Q: What surface of the target does this binder cover?

A: A largely nonpolar helical stretch, bordered by charged residues, on a PA2169 family four-helix-bundle protein. A 94-residue minibinder lays two helices against it. Every structure and binding outcome here is computed, not measured.

Q: The target sequence is: METKTTLDADTLDMIQDLIQINVDSRDGLRDAVAQTENSAVTHLLKEVETERVKQAEDLVALMENNHEHARTSGSTAAAVHRAWMDIRSAVGGGDVAIISEAERGEDKIVEAYENAMKKNPASAVSDVIHRHYRAVKSAHDRVRNLRDQLANAS

The starting binder is: MSLEEVERRIRELLAPANKKMAKFYKLMVQIEELDARNKGKPLSEEEERFLQERLAKIAELYVKIKELAKQIKVLRKERARLRKAMGLPPAPDD

Structure prediction before any mutation:
């Protein structure tokens, strides 16, 4: 019986998709942090950025344990979306706009992990995916709560 | 300049900025749809042309929107100074 070190092509593609969205999220959070001096916003978004780095590392390790090379470069569509988030924040102004765009990015990664879990991956991959999902869902809720706090304070 | 005049000028800049952002958004959606269809496969010559045309328009809109946003940022700083001098809380988009 094969061990968890042999993964099928569909599972490897799923892992690669998750690497991509974690890298895109990391880059988007870095951009958001650079646009504000609000310490509560920068503290939270830096924490979430760190989580995305670690999540990407976990997934790259899964690929490399299967003798596969992980791709970590961004996509053209993601680069355009980051430019969109930049101008939306710049035109919208205020920390509410910045945190709101961060929340929209977190919506995408929550959805990506939900879709990955629906594929019922092998047990070791499933454990990593579920652990990441809990962290991603928690980060999303914290970002939403901070947005609500800033919106109510204004 | 009065607080009322600063607010008026912000609104005058926001209108064209938001209009250009709507155009940007439409082009972005077209690029995202192309990316989703191809799933990382090489683009055809037609698809490459489609992409490059939209990227060029996006780059132009980005520069123009950033220029407007820069002007808006200057006015928002002036608004924040005036509101602070008047004992008012910051505006929501400051």
């Amino acid at each position: 019986m094969e061990t968890k070190t042999t993964l099928d092509a569909d599972t490897l593609d799923m892992i690669q998709d998750l690497i991509q969205i974690n890298v895109d999220s990391r880059d988007g959070l870095r951009d958001a942090v650079a646009q504000t001096e609000n310490s509560a916003v920068t503290h939270l978004l830096k924490e979430v950025e760190t989580e995305r780095v670690k999540q990407a590392e976990d997934l790259v390790a899964l690929m490399e344990n299967n003798h596969e090379h992980a791709r970590t470069s961004g996509s053209t569509a993601a680069a355009v979306h980051r430019a969109w988030m930049d101008i939306r924040s710049a035109v919208g102004g205020g920390d509410v706009a910045i945190i709101s765009e961060a929340e929209r990015g977190e919506d995408k990664i929550v959805e990506a992990y939900e879709n990955a879990m629906k594929k019922n991956p092998a047990s070791a991959v499933s454990d990593v995916i579920h652990r990441h999902y809990r962290a991603v869902k928690s980060a999303h809720d914290r970002v939403r709560n901070l947005r609500d706090q800033l919106a109510n304070a204004s | 300049m009065s607080l009322e005049e600063v607010e008026r000028r912000i609104r005058e800049l926001l209108a064209p900025a938001n209009k250009k952002m709507a155009k940007f958004y439409k082009l972005m959606v077209q690029i995202e749809e192309l990316d989703a269809r191809n799933k990382g496969k090489p683009l055809s010559e037609e698809e490459e042309r489609f992409l490059q045309e939209r990227l060029a328009k996006i780059a132009e809109l980005y520069v123009k929107i950033k220029e407007l946003a820069k002007q808006i940022k200057v006015l928002r700083k002036e608004r924040a100074r005036l509101r602070k001098a008047m004992g008012l809380p910051p505006a929501p988009d400051d």

Call the best design so far the parent. Would the E67A/D93N variant bind better or worse than the start?

A: Better, by prediction, so it becomes the parent. Binder position 67, on helix 2, has no lasting target contact before or after. Loop residue 93 trades a backbone hydrogen bond with target G94 for packing against G92, and binder A69 gains contact with target V91. Neither replacement can be credited alone.

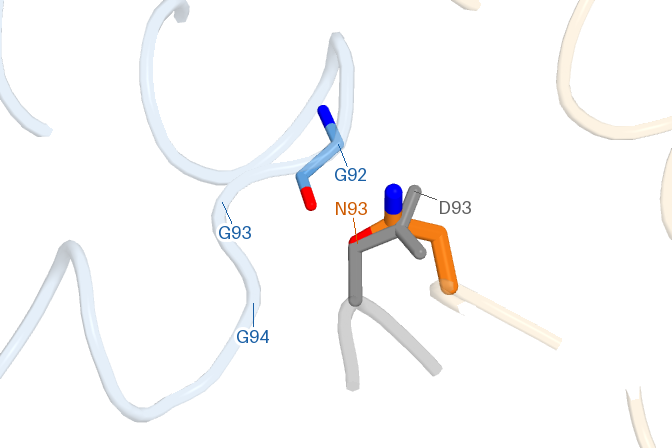
D93N beside target G92, G93 and G94, with the old side chain gray, the new one orange and target residues blue. Each close-up shows one of several predicted models, with close polar atoms joined by dashes; the text goes by what most predictions agree on, which may be fewer bonds.

Q: For Y62R, in which direction does binding move?

A: Neither way in the model, and the parent stays. On helix 2, the tyrosine rests against target A83 and I87 and hydrogen-bonds to D86. Arginine loses I87 but keeps A83 and forms a salt bridge with D86, which may compensate.

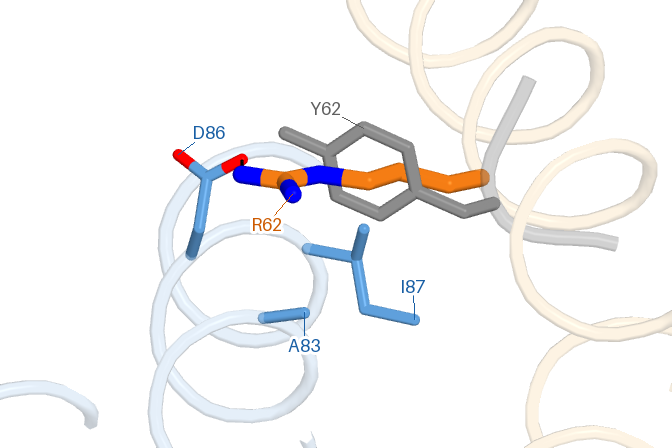
Y62R with target A83, D86 and I87.

Q: Any binding penalty from M28N/N93H?

A: Yes, a predicted penalty, so both are dropped. Binder M28, on helix 1, spans target V80, H81 and W84, whereas the shorter, polar asparagine reaches only V80. Binder H93 leaves target G92 and just grazes S154. Lost nonpolar packing is a plausible cause, though the round doesn't separate the replacements.

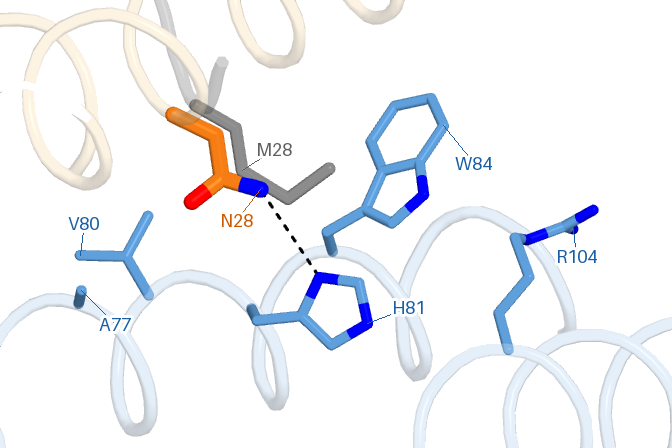
M28N among target A77, V80, H81, W84 and R104.

Q: Does Y25I/K66F raise, lower or preserve binding?

A: It lowers predicted binding, and the parent stands. Binder I25 still meets target W84. On helix 2, F66 keeps contact with target D86 and I87 and adds A90, but cannot make lysine's salt bridge to D86. Binder M21 also loses target I87. The charge pair may be worth more than the added packing, though the smaller residue at 25 could contribute.

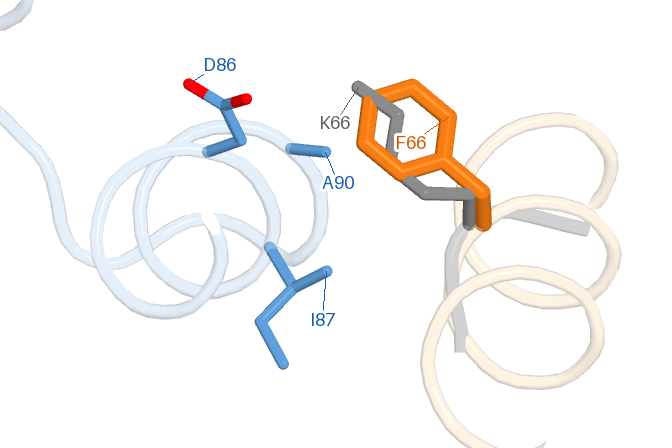
K66F with target D86, I87 and A90.

Q: How would you tag M21V/E32L: better, worse or tie?

A: Far worse, as modelled, so it is discarded. On helix 1, M21 reaches target W84, I87, R88 and V91, while valine keeps only W84 and V91. Binder L32 touches target A77 but gives up glutamate's salt bridge to K108. Binder F24 and I58 also lose target V80, and binder I31 loses target A77, suggesting that the pair unsettles packing along both helices.

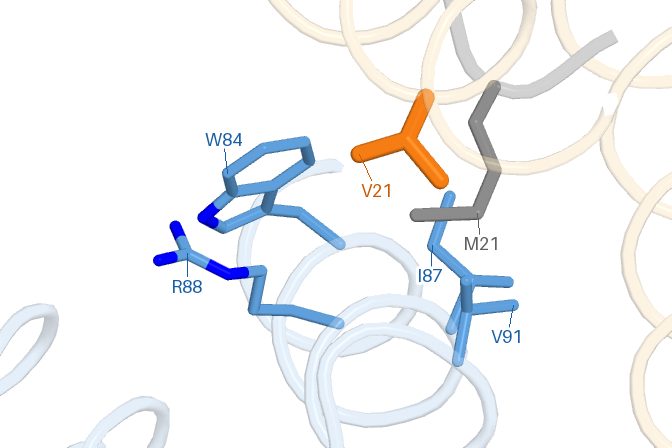
M21V with target W84, I87, R88 and V91.

Q: Would F24M/Y62E bind better or worse than the parent?

A: Worse, the prediction says, and neither is kept. On helix 1, methionine retains the ring's contacts with target A83, W84 and I87 but misses V80. Binder E62 holds only target I87, losing A83 and the hydrogen bond to D86, whose negative charge may repel it. Binder K66 also loses its salt bridge to D86, and binder L55 parts from target T76.

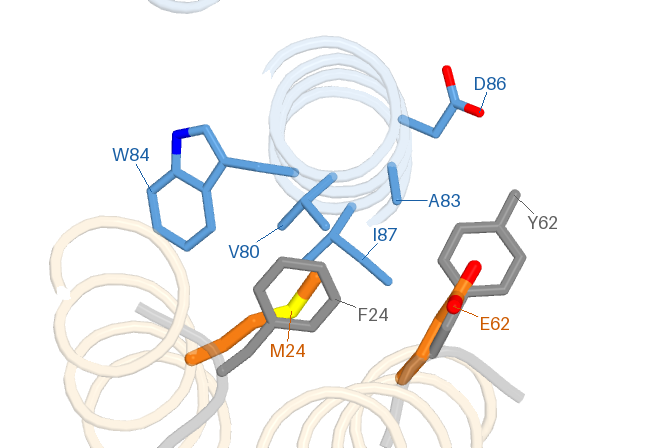
F24M/Y62E with target V80, A83, W84, D86 and I87.

Q: Which way, if any, does I72M shift binding?

A: Upward: predicted binding improves, and M72 joins the parent. Isoleucine at this helix 2 position hardly reaches target V91, while methionine settles against it. Its longer, flexible side chain probably closes a gap over that nonpolar residue.

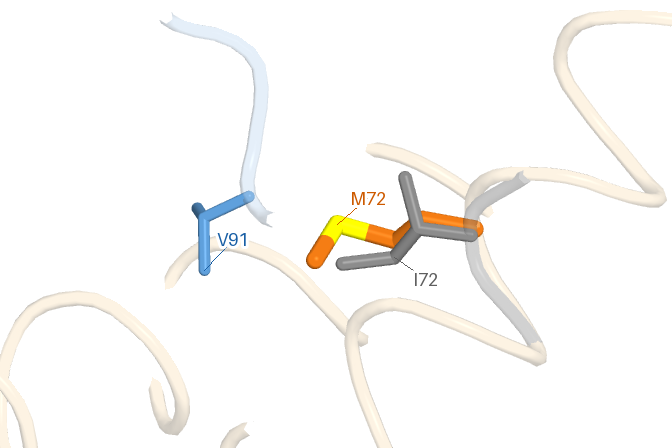
I72M beside target V91.

Q: Does N18Y carry any binding penalty?

A: None is predicted, and no bonus either, so N18 stays. Tyrosine on helix 1 turns a glancing contact with target V91 into proper packing, but binder M21 loses target I87. The gain and loss may cancel.

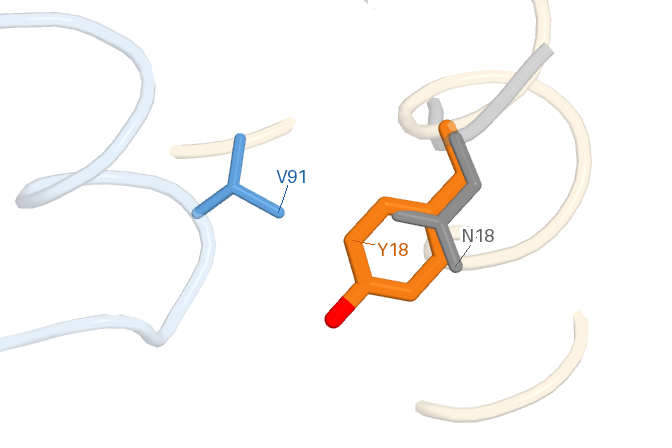
N18Y beside target V91.

Q: Is binding raised, lowered or preserved by M28F/Y62Q?

A: Lowered, in the model, leaving the parent unchanged. Binder F28 keeps target V80 and H81 but exchanges W84 for R104, which also gains a salt bridge from binder E32. Binder Q62 only brushes target A83, D86 and I87. Both replacements tried at 28 lose W84, hinting that methionine's shape suits this spot, but the weaker contacts at 62 could equally explain the result.

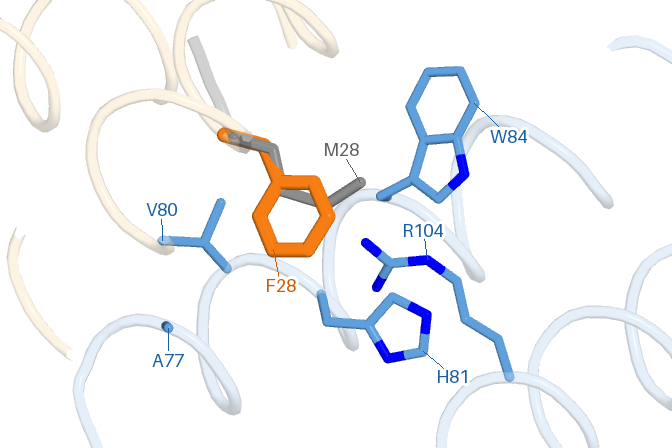
M28F among target A77, V80, H81, W84 and R104.

Q: Better, worse or tie for Y62V/R76Q?

A: Far worse by prediction, so neither carries forward. Both shorten helix 2 side chains. Valine loses target A83 and D86 and scarcely meets I87, while glutamine lacks arginine's hydrogen bond to the backbone of target V91. Binder M21 and K66 lose packing against target I87 and D86, respectively. A new contact between binder L51 and target T76 apparently cannot make up for this.

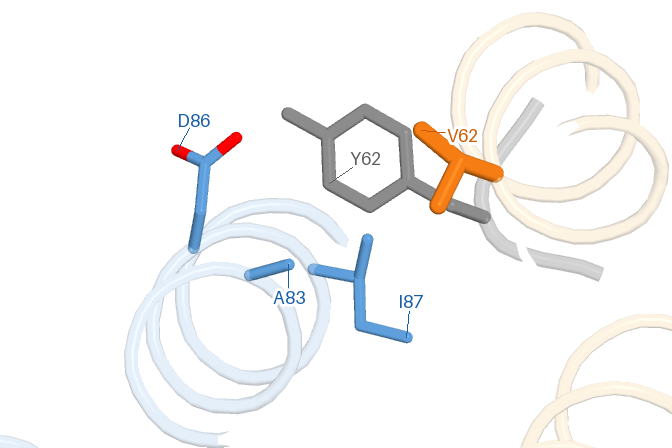
Y62V with target A83, D86 and I87.

Q: Would I31K bind better or worse than the parent?

A: It is expected to bind far worse, and I31 stays. This helix 1 isoleucine sits against target A77. With lysine, the binder cannot be placed reliably, so its new contacts are unknown. A likely difficulty is burying a charge against a small nonpolar side chain.

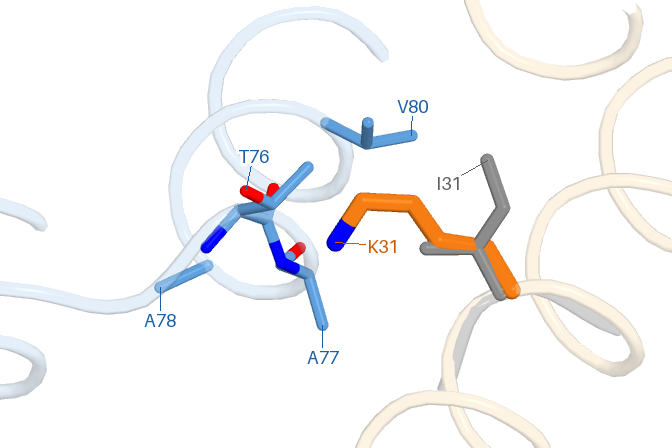
I31K, overlaid on the parent's pose, with target T76, A77, A78 and V80.

Q: What is the direction of any change with R37K?

A: There is no computed change, and the parent keeps R37. Neither side chain at this helix 1 position engages the target consistently, and both are positive, so the interface probably sees little difference.

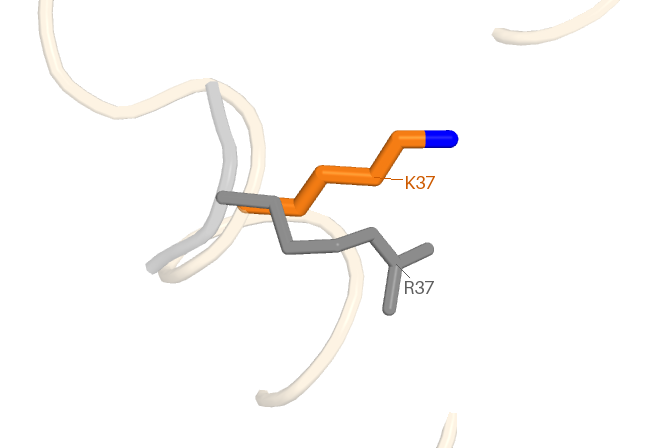
R37K, with no target residue near enough to draw.

Q: Is there any cost to binding from K20L/L51E?

A: None; it's a predicted bonus, and both enter the parent. Binder position 20, on helix 1, has no stable target contact either way, and position 51, on helix 2, only skims target T76 before and after. Elsewhere, binder I31 gains target T76, and binder E32 gains a salt bridge to target R104. The benefit may be indirect, since the replaced residues' own contacts don't explain it.

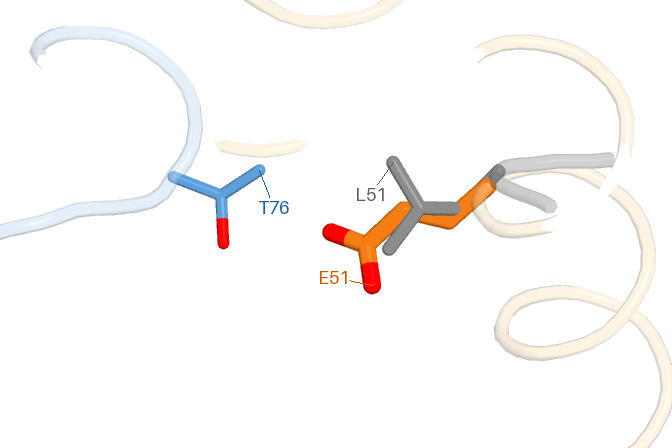
L51E beside target T76.

Q: Does I31R/I65D raise binding, lower it or preserve it?

A: It lowers predicted binding sharply and is set aside. In the parent, I31 lies against target T76 and A77, and I65, on helix 2, against target I87. The variant has no trustworthy bound arrangement. Charges probably suit these packing sites poorly, which agrees with I31K, though the effect of I65D alone is unknown.

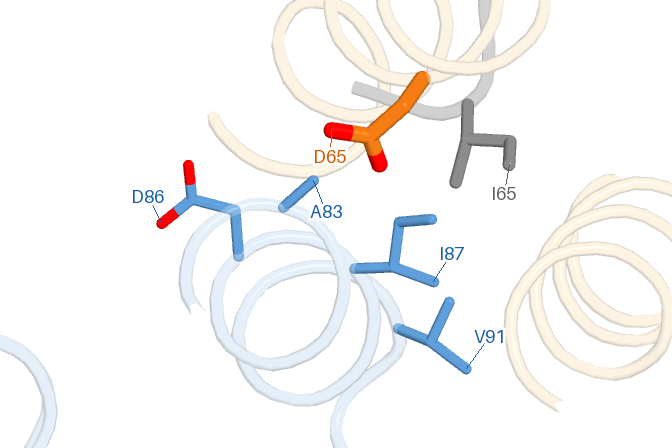
I65D with target A83, D86, I87 and V91.

Q: Which tag fits A69L: better, worse or tie?

A: A predicted tie, so A69 remains. Leucine on helix 2 keeps target A90 and V91 and adds I87. However, binder A17, I31 and K66 lose packing against target V91, T76 and D86, respectively. The extra bulk seems to redistribute contact without a net gain.

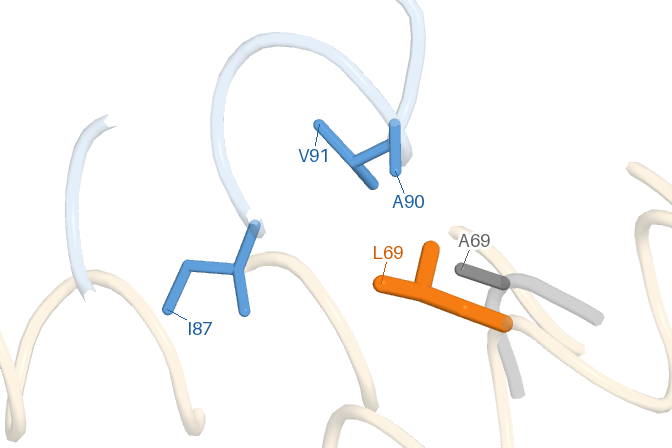
A69L with target I87, A90 and V91.

Q: Which design comes out best overall?

A: The one carrying K20L/L51E/E67A/I72M/D93N, which has a confidently modelled interface and is predicted to bind far better than the start. Its sequence is: MSLEEVERRIRELLAPANKLMAKFYKLMVQIEELDARNKGKPLSEEEERFEQERLAKIAELYVKIKALAKQMKVLRKERARLRKAMGLPPAPND

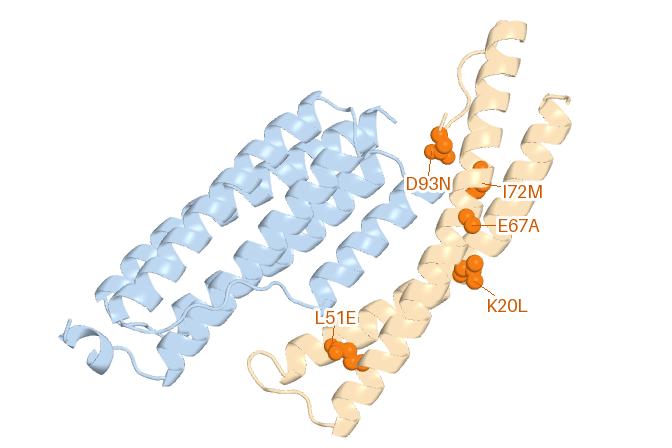
The final complex, with the target pale blue, the binder pale orange and side chains that differ from the start as orange spheres.

Q: What does this target want from a binder?

A: The predictions favor nonpolar cover along the target from T76 to V91. Binder M21, F24, Y25, M28 and I31 supply it from helix 1, with the first four gathered around target W84. Binder L55, I58, I65, A69 and M72 supply it from helix 2, where methionine's reach toward target V91 goes with the only gain traced to a single replacement.

Along the borders, they favor complementary polar groups. Binder K66 and either tyrosine or arginine at 62 engage target D86, binder E32 pairs with target R104 and K108, and binder R76 hydrogen-bonds to the backbone of target V91.

They argue most directly against a positive charge at binder position 31. Paired replacements also caution against shortening 21, 28, 62 or 76, removing the ring at 24, placing acids at 62 or 65, and trading salt bridges for nonpolar contact. Extra bulk at 18 or 69 brings no predicted benefit, so a new contact is best weighed against what the rest of the interface loses.